# Designing an antibody Fv against a universal stress protein

The target is a nucleotide-binding universal stress UspA family protein from Actinomycetota: MNEQEHPGPIVVGIDGSVRSVEALRWAADMARLTGAEVHAVTAWEVPVTIMLVPSYTEADYAREARAVLDRAVAEVQESAADVKIEKHLVQQRPALVLGERAENAQMLVLGSHGRGDLPGMHLGSTASYCVHHAPCPVVVVRGRPA

Starting Fv (heavy chain H: and light chain L:, each numbered sequentially): VH: EVKLEESGGGLVQPGGSMKLSCAASGFPFSDASMDWVRQSPEKGLEWVAEISGKQFNGAIHYAESVKGRFTVSRDDSKSSVYLQMNSLRAEDTGIYYCSGPKFYYWGQGTLVTVSA VL: QVVLTQSPGIMSASPGEKVTITCSASSSVTEMYWFQQKPGTSPKLWIYSTSKLASGVPARFRGSGSGTSYSLTISRMEAEDAATYYCQQDESEEITFGGGTKLEIK

In silico complex, binder last:
């Protein structure tokens, strides 16, 4: 008798943008249908330039990243209590973290843009990289026009 | 030297609106989170709002007491953070401080008085 | 949200006395921050990450604690230490401050 294989997780990139929260909500809806877990991933780095502020530390950045992730998950979990959402906070460039986690993921879900992306781009830089390189299906969630 | 300068405070009637500004210098503003904190005799120091730096796409978080009425924003090209306050109430009266990066530096504050 | 309760609300100390101000959190936090404020001025960061002194803070100040119980200690009170001290946490959904402890010189 063969054991039933679990579906891989749905991996979602959370970067503080409204579109990344929308992506998480979409992923939670999909996870409900497929029985998958959701892995909400926030990547963070210490910008070299901010190190010129002596009291502003690596721990401060980690707490900011955690707050971003916690708030996004809390917002979505209100309407998705039946979905297991694991939080993952990783000190690394977003594209590298997401690429690594995509290796065992059912799919990778991203927002189309972060606020730091250049005007006029069709996809944000992280989303564009993942679409070209991820070893799993990639879903890019677009916001609705205002 | 880090400098934070708040402006825009004054007297306003209940239900009115007011916009506060904070000009920052002396640190890499676009990479830093910025906060608004207010102070009154009745409530002491009360955190109002936070807006993150570029890495987190200017993610915003509000105190429950101001959610839906206040809007925080930033303009990195001007090294400035703003607080748009609408539907003002008497309990919003206080000295409003701009603080950042995070709570490490504080401006001198600007007084907001909401009075009939 | 995490409620921070400072004790005492007001106290006096003579020069040279040891002063301890406490901050109790309604649920566990990993770090505590302290601010000093004198009348007519804005708050100043005094102690960060529970025990680290901000720039220019005299060595007679010490921060300590963990979980729900934190304290600020002055080993020997000086007149310039008279001020209001606030604790602050930033781990919960809302950032919160304690109600303050007014420290007076006697």
């Amino acid at each position: 008798m063969n054991e039933q294989e679990h579906p891989g997780p749905i991996v979602v990139g959370i970067d503080g943008s409204v579109r990344s929260v929308e992506a998480l909500r979409w992923a939670a809806d999909m996870a409900r249908l497929t029985g998958a877990e959701v892995h909400a991933v926030t990547a963070w780095e210490v910008p070299v330039t901010i190190m010129l502020v002596p009291s502003y530390t690596e721990a401060d950045y980690a707490r900011e990243a955690r707050a971003v992730l916690d708030r996004a998950v809390a917002e979505v979990q209100e309407s998705a209590a039946d979905v297991k959402i694991e939080k993952h906070l990783v000190q690394q460039r977003p594209a590298l973290v997401l690429g690594e986690r995509a290796e065992n993921a059912q799919m990778l879900v991203l927002g189309s843009h972060g606020r730091g992306d250049l005007p006029g781009m069709h996809l944000g830089s992280t989303a564009s990289y993942c679409v070209h390189h991820a070893p799993c299906p990639v879903v890019v969630v677009r916001g609705r026009p205002a | 030297e880090v400098k934070l300068e708040e402006s825009g405070g004054g007297l306003v009637q209940p239900g009115g609106s007011m916009k506060l500004s904070c000009a920052a210098s002396g640190f890499p503003f676009s990479d830093a989170s910025m906060d608004w904190v207010r102070q009154s005799p009745e409530k002491g120091l009360e955190w109002v709002a936070e807006i993150s730096g570029k890495q987190f796409n200017g993610a915003i978080h509000y105190a429950e007491s101001v959610k839906g009425r206040f809007t925080v924003s930033r303009d990195d090209s001007k090294s400035s953070v703003y607080l748009q306050m609408n539907s003002l109430r008497a309990e919003d009266t206080g000295i409003y401080y701009c603080s950042g990066p995070k709570f490490y530096y504080w401006g001198q504050g600007t007084l907001v008085t909401v009075s009939a | 949200q995490v409620v921070l309760t400072q004790s005492p609300g007001i106290m006096s100390a003579s020069p040279g006395e040891k002063v301890t101000i406490t901050c109790s959190a309604s649920s566990s936090v990993t770090e505590m921050y302290w601010f000093q404020q004198k009348p007519g001025t804005s708050p100043k960061l005094w102690i960060y990450s529970t025990s680290k002194l901000a720039s220019g803070v005299p060595a007679r100040f010490r921060g300590s604690g963990s979980g729900t119980s934190y304290s600020l200690t002055i080993s020997r009170m000086e007149a310039e230490d008279a001020a209001t001290y606030y604790c602050q946490q930033d781990e919960s959904e809302e950032i919160t401050f304690g109600g303050g402890t007014k420290l007076e010189i006697k």

Every structure, gain, loss and tie described here is computed rather than measured.

## 1. H:F56L

Problem: Can leucine replace a CDR-H2 phenylalanine in H:F56L?

Solution: The variant is predicted to bind far worse than the starting design. H:F56 rests against target W44, E64, A65 and V68, whereas leucine leaves no reliable binding arrangement. This largely nonpolar patch may need a broad, flat ring.

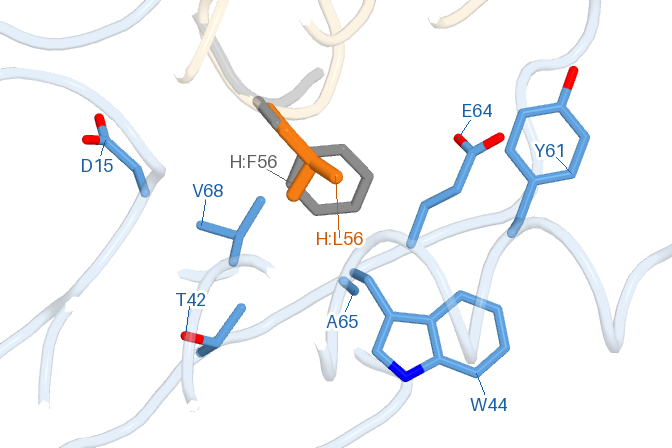
H:F56L (old side chain gray, new orange) is shown with target W44, A65 and V68 (blue). Dashes in these pictures mark polar contacts in a single prediction; the description keeps to bonds found in a majority of the models.

## 2. H:P28V

Problem: What does H:P28V do in CDR-H1?

Solution: It scores about level with the starting design and is not kept. Proline touches target T49 and I50, while valine reaches only T49. H:D31 loses contact with target I50 and a hydrogen bond to Y61, perhaps offset by a new bond between H:H61 and target R71.

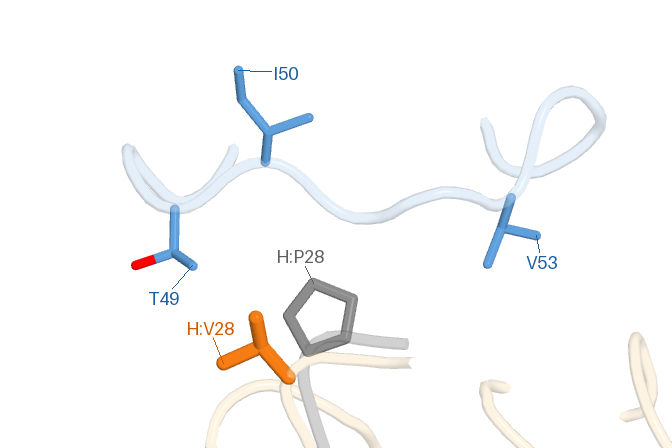
H:P28V is shown with target T49, I50 and V53.

## 3. H:G58V

Problem: How does CDR-H2 respond to an added side chain in H:G58V?

Solution: The edit is predicted to diminish binding sharply. Glycine has no lasting target contact, yet with valine the Fv cannot be placed confidently. The loop may need glycine's backbone freedom or small size.

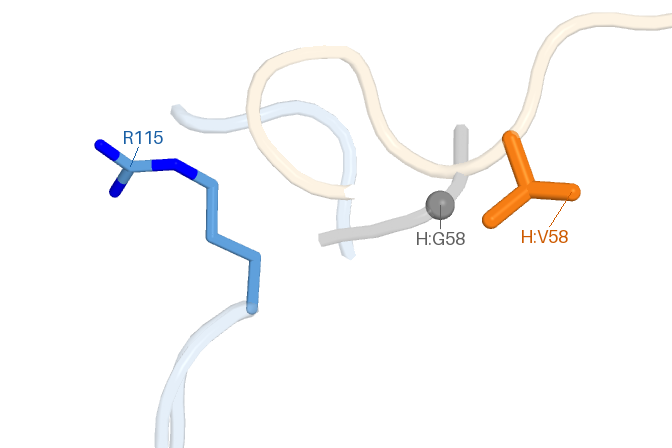
H:G58V is shown with target R115.

## 4. H:F56H

Problem: Does a different aromatic ring serve in H:F56H?

Solution: This variant scores far below the starting design, and its placement is uncertain. Histidine is smaller and more polar than phenylalanine, probably a poor match for target W44, A65 and V68.

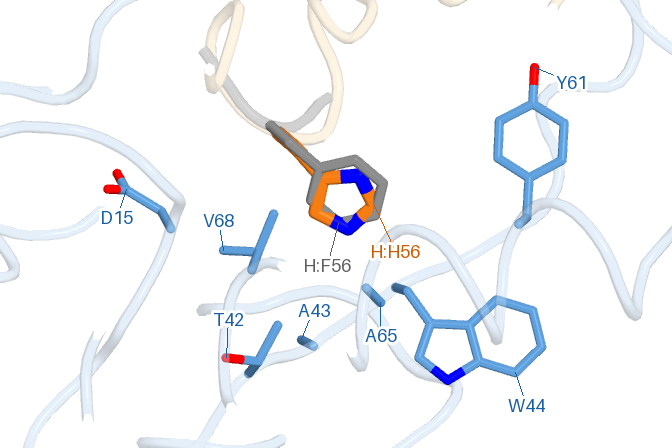
H:F56H is shown with target W44, Y61 and V68.

## 5. H:F56N

Problem: What happens with an amide there, in H:F56N?

Solution: Predicted binding is much worse, with no dependable complex. Asparagine offers hydrogen bonds but presumably cannot replace the ring's nonpolar surface.

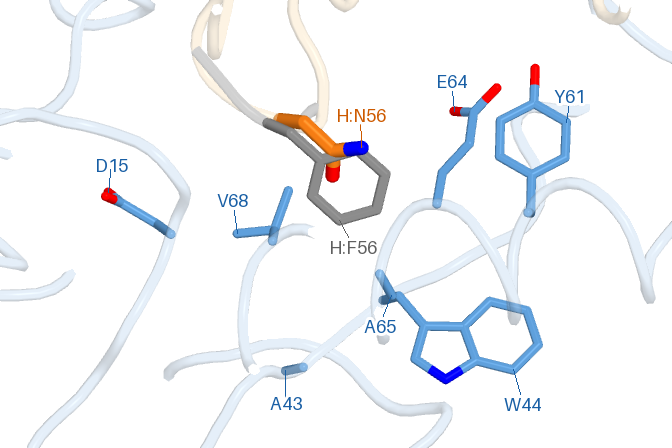
H:F56N is overlaid on the earlier pose beside target W44, E64 and V68.

## 6. H:K102H

Problem: How does H:K102H, which trades a charged CDR-H3 side chain for a mostly neutral ring, fare?

Solution: Predicted binding is essentially unchanged, and lysine stays. Both residues only graze target Y56, so little appears to be at stake.

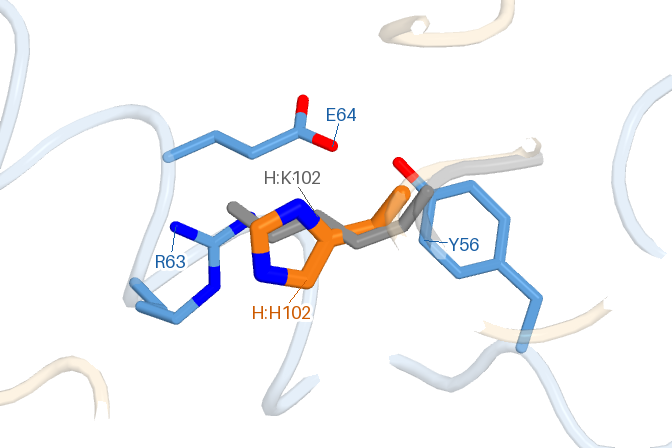
H:K102H is shown with target Y56, R63 and E64.

## 7. H:F56I

Problem: Does the branched hydrocarbon of H:F56I suit CDR-H2?

Solution: It scores far below the starting design. No trustworthy arrangement replaces the packing around target W44. As with leucine, hydrophobicity alone seems insufficient.

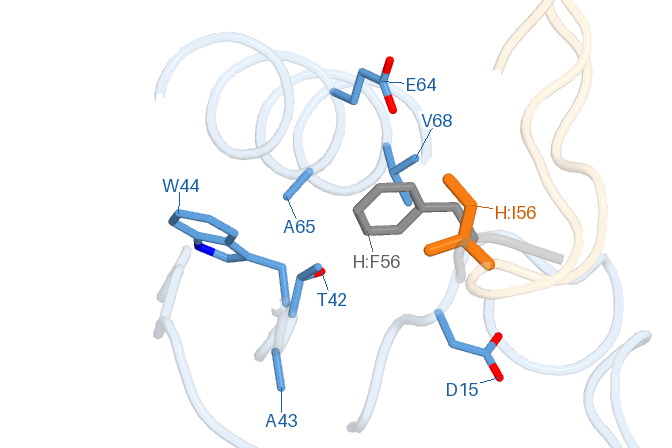
H:F56I is overlaid on the earlier pose beside target W44, A65 and V68.

## 8. H:Y104N

Problem: What follows from shrinking a CDR-H3 side chain with H:Y104N?

Solution: The edit is predicted to boost binding, giving the best design so far. Tyrosine lay against target S55, Y56 and D60, hydrogen bonding to D60 and the S55 backbone. Asparagine instead meets target V53 and hydrogen bonds to S55, suggesting that a compact polar group suits this loop. Elsewhere, H:H61 gains a hydrogen bond to target R71, while L:E31 loses its salt bridge to target R63.

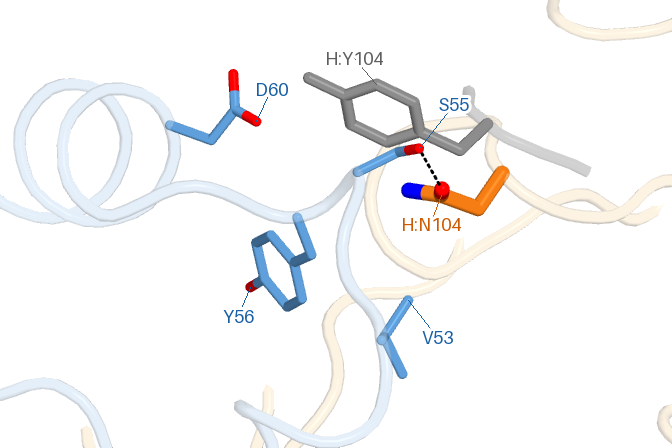
H:Y104N is shown with target V53, S55, Y56 and D60.

## 9. H:F56Y

Problem: With H:Y104N carried forward, what does the extra hydroxyl of H:F56Y do?

Solution: It is predicted to diminish binding greatly, leaving the complex unresolved. The ring survives, so the hydroxyl may lack room or a bonding partner near target W44, A65 and V68.

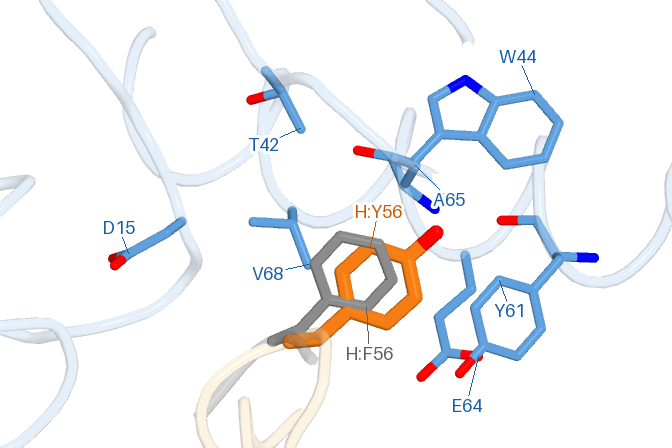
H:F56Y is overlaid on the earlier pose beside target W44, A65 and V68.

## 10. H:F56Y/H:A59N/L:T30Q/L:Y48F

Problem: How does that tyrosine fare within H:F56Y/H:A59N/L:T30Q/L:Y48F?

Solution: The variant scores far below the best design so far. Previously H:A59 touched target G16, L:T30 grazed target R63, and framework L:Y48 met target S55 and T57. The new contacts cannot be assigned reliably. H:F56Y could explain the drop by itself, so the other edits remain unjudged.

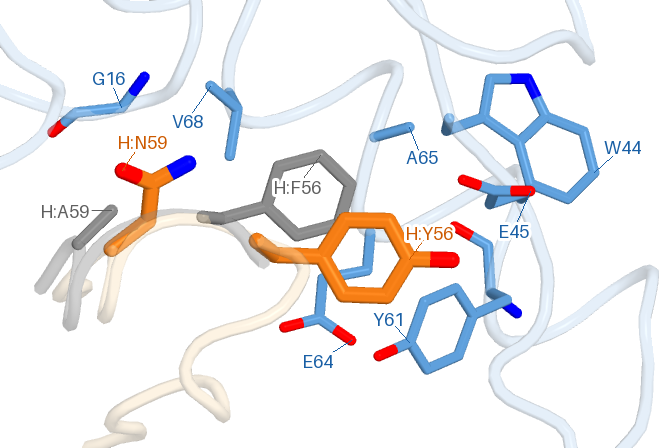
H:F56Y/H:A59N is overlaid on the earlier pose beside target G16, W44 and V68.

## 11. H:E50W/H:Q55M/L:T30S/L:S49L

Problem: What comes of editing CDR-H2, CDR-L1 and CDR-L2 through H:E50W/H:Q55M/L:T30S/L:S49L?

Solution: This variant is predicted to bind better, and all its edits are carried forward. H:W50 reaches target E64 and V68, where glutamate made no stable contact. H:M55 gives up glutamine's hydrogen bond to the target E45 backbone but lies along W44, E45 and Y61. L:L49 covers target T57 and A59, whereas serine only brushed T57.

Target R63 gains a hydrogen bond from L:S30 and a salt bridge from L:E91, while losing its bond to L:Y33. Broader nonpolar packing plausibly helps, but no single edit can be credited.

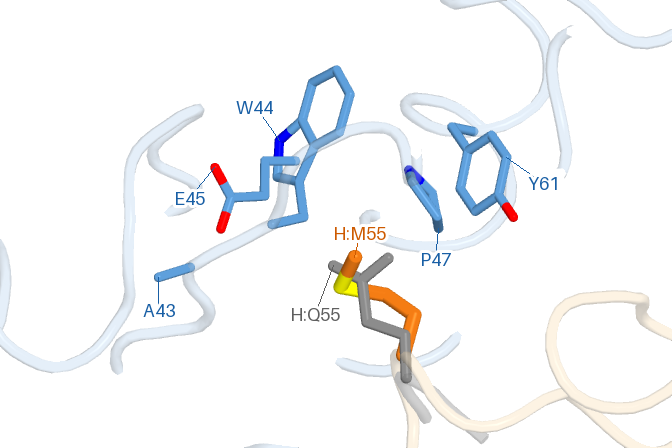
H:Q55M is shown with target W44, E45 and Y61.

## 12. H:P28L/H:F56Y/H:N104F

Problem: What is the effect of H:P28L/H:F56Y/H:N104F, spanning the heavy-chain CDRs?

Solution: It scores far below the best design so far, with no convincing placement. H:P28 had touched target T49, and H:N104 had a hydrogen bond to the target S55 backbone that a phenyl ring cannot make. H:F56Y is again a sufficient suspect.

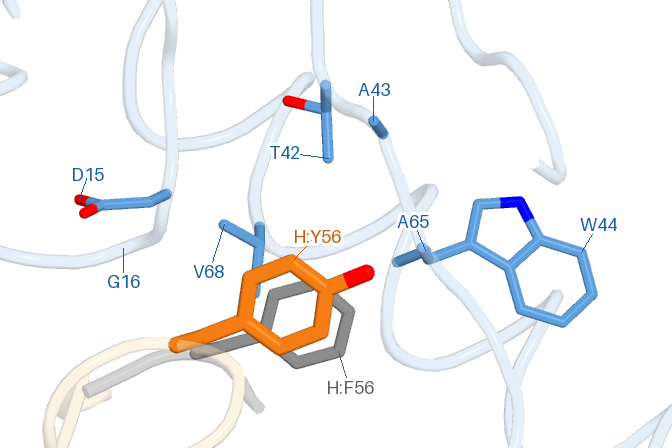
H:F56Y is overlaid on the earlier pose beside target T42, W44 and V68.

## 13. H:D31Y/H:N57K/H:A59I/L:D90Q

Problem: How does the added bulk and more positive charge of H:D31Y/H:N57K/H:A59I/L:D90Q play out?

Solution: The variant is predicted to bind far worse, and its geometry is uncertain. It replaces side chains that hydrogen bond to target T49 (H:D31) and D15 (H:N57), and removes the charge pairing L:D90 with target R63. Isoleucine might also crowd target G16. Any of these could contribute.

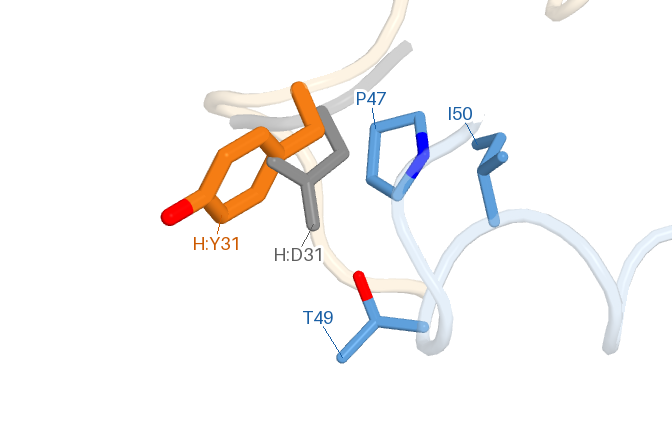
H:D31Y is overlaid on the earlier pose beside target P47, T49 and I50.

## 14. H:N57K/H:P101F/H:N104S/L:E93T

Problem: What if that lysine accompanies CDR3 edits, in H:N57K/H:P101F/H:N104S/L:E93T?

Solution: The combination is predicted to diminish binding, and the Fv sits differently. H:K57 loses asparagine's hydrogen bonds to target D15, and H:S104 only skims target S55 and T57. H:F101 meets target Y56 and D60 rather than V53 and Y56, while L:T93 touches target A67. Lost hydrogen bonds may matter, although the shift obscures individual effects.

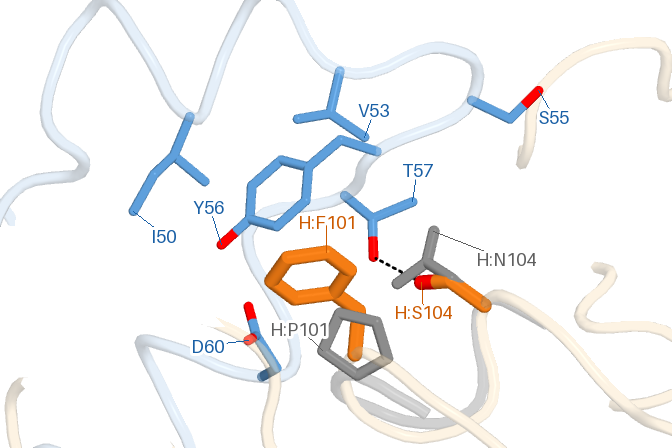
H:P101F/H:N104S is shown with target S55, Y56 and D60, the old binder overlaid on the new pose.

## 15. H:G53S

Problem: What does a small polar side chain do in CDR-H2, through H:G53S?

Solution: It scores below the best design so far. Glycine had no persistent contact, and serine merely brushes target Y61 and E64. Hydrogen bonds from H:N104 to the target S55 backbone and from L:S30 to target R63 disappear, suggesting a cost elsewhere for little local return.

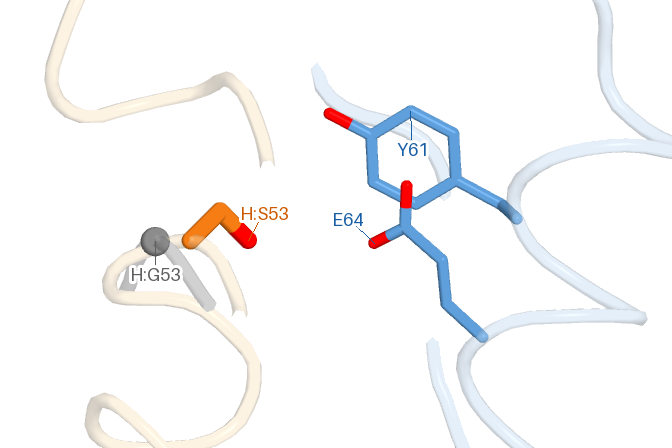
H:G53S is shown with target Y61 and E64.

## 16. H:G53S/H:P101A/L:Y48R

Problem: How does the same serine fare within H:G53S/H:P101A/L:Y48R?

Solution: This variant is predicted to bind better than the best design so far and is kept. H:S53 now hydrogen bonds to target Y61 and E64. In CDR-H3, H:A101 retains target Y56 but releases V53. Framework L:R48 preserves tyrosine's contact with target S55 and adds a salt bridge to D60. Since serine alone scored lower, its companions probably compensate for it or help seat it, though their roles cannot be separated.

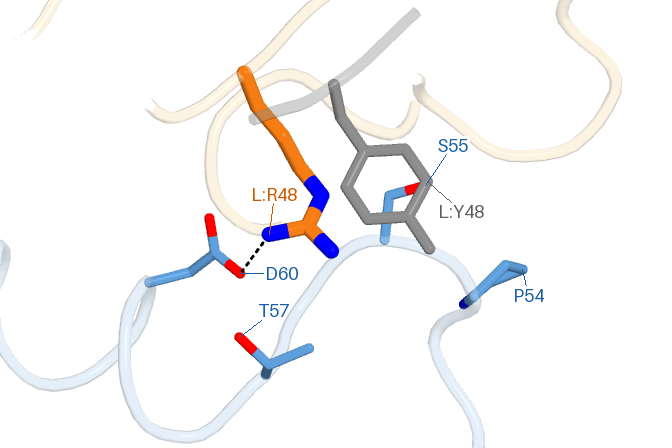
L:Y48R is shown with target S55, T57 and D60.

## What this target wants

Variant 16 is the overall best, predicted to bind far better than the start: VH: EVKLEESGGGLVQPGGSMKLSCAASGFPFSDASMDWVRQSPEKGLEWVAWISSKMFNGAIHYAESVKGRFTVSRDDSKSSVYLQMNSLRAEDTGIYYCSGAKFNYWGQGTLVTVSA VL: QVVLTQSPGIMSASPGEKVTITCSASSSVSEMYWFQQKPGTSPKLWIRLTSKLASGVPARFRGSGSGTSYSLTISRMEAEDAATYYCQQDESEEITFGGGTKLEIK

It carries H:E50W/H:G53S/H:Q55M/H:P101A/H:Y104N/L:T30S/L:Y48R/L:S49L.

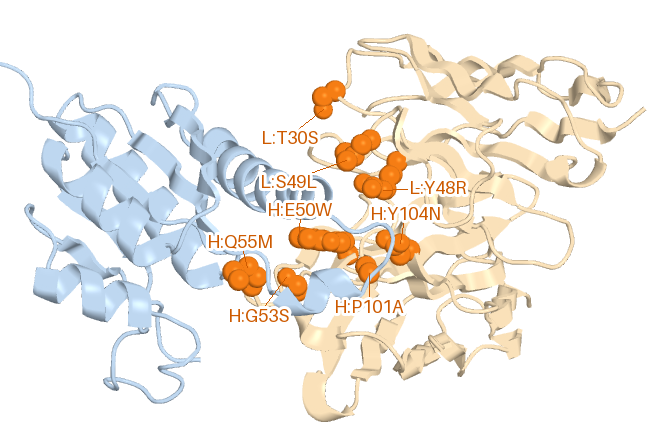
The final complex shows the target in pale blue, the binder in pale orange and the changed side chains as orange spheres.

The predictions most clearly favor phenylalanine at H:56, against target W44, Y61, E64, A65 and V68. Single edits also support glycine at H:58 and compact, polar asparagine at H:104, beside target S55.

Combined edits favor nonpolar bulk at H:50, H:55 and L:49, serine at L:30, and arginine at L:48 facing target D60. Serine at H:53 is favored only alongside H:A101 and L:R48. The modelled interface also retains hydrogen bonds from H:D31 and H:N57 to target T49 and D15, respectively, and acidic L:D90 and L:E91 around target R63.

The predictions argue against aliphatic, polar or hydroxyl-bearing replacements for H:F56, against valine at H:58, and against removing several of those polar partners at once.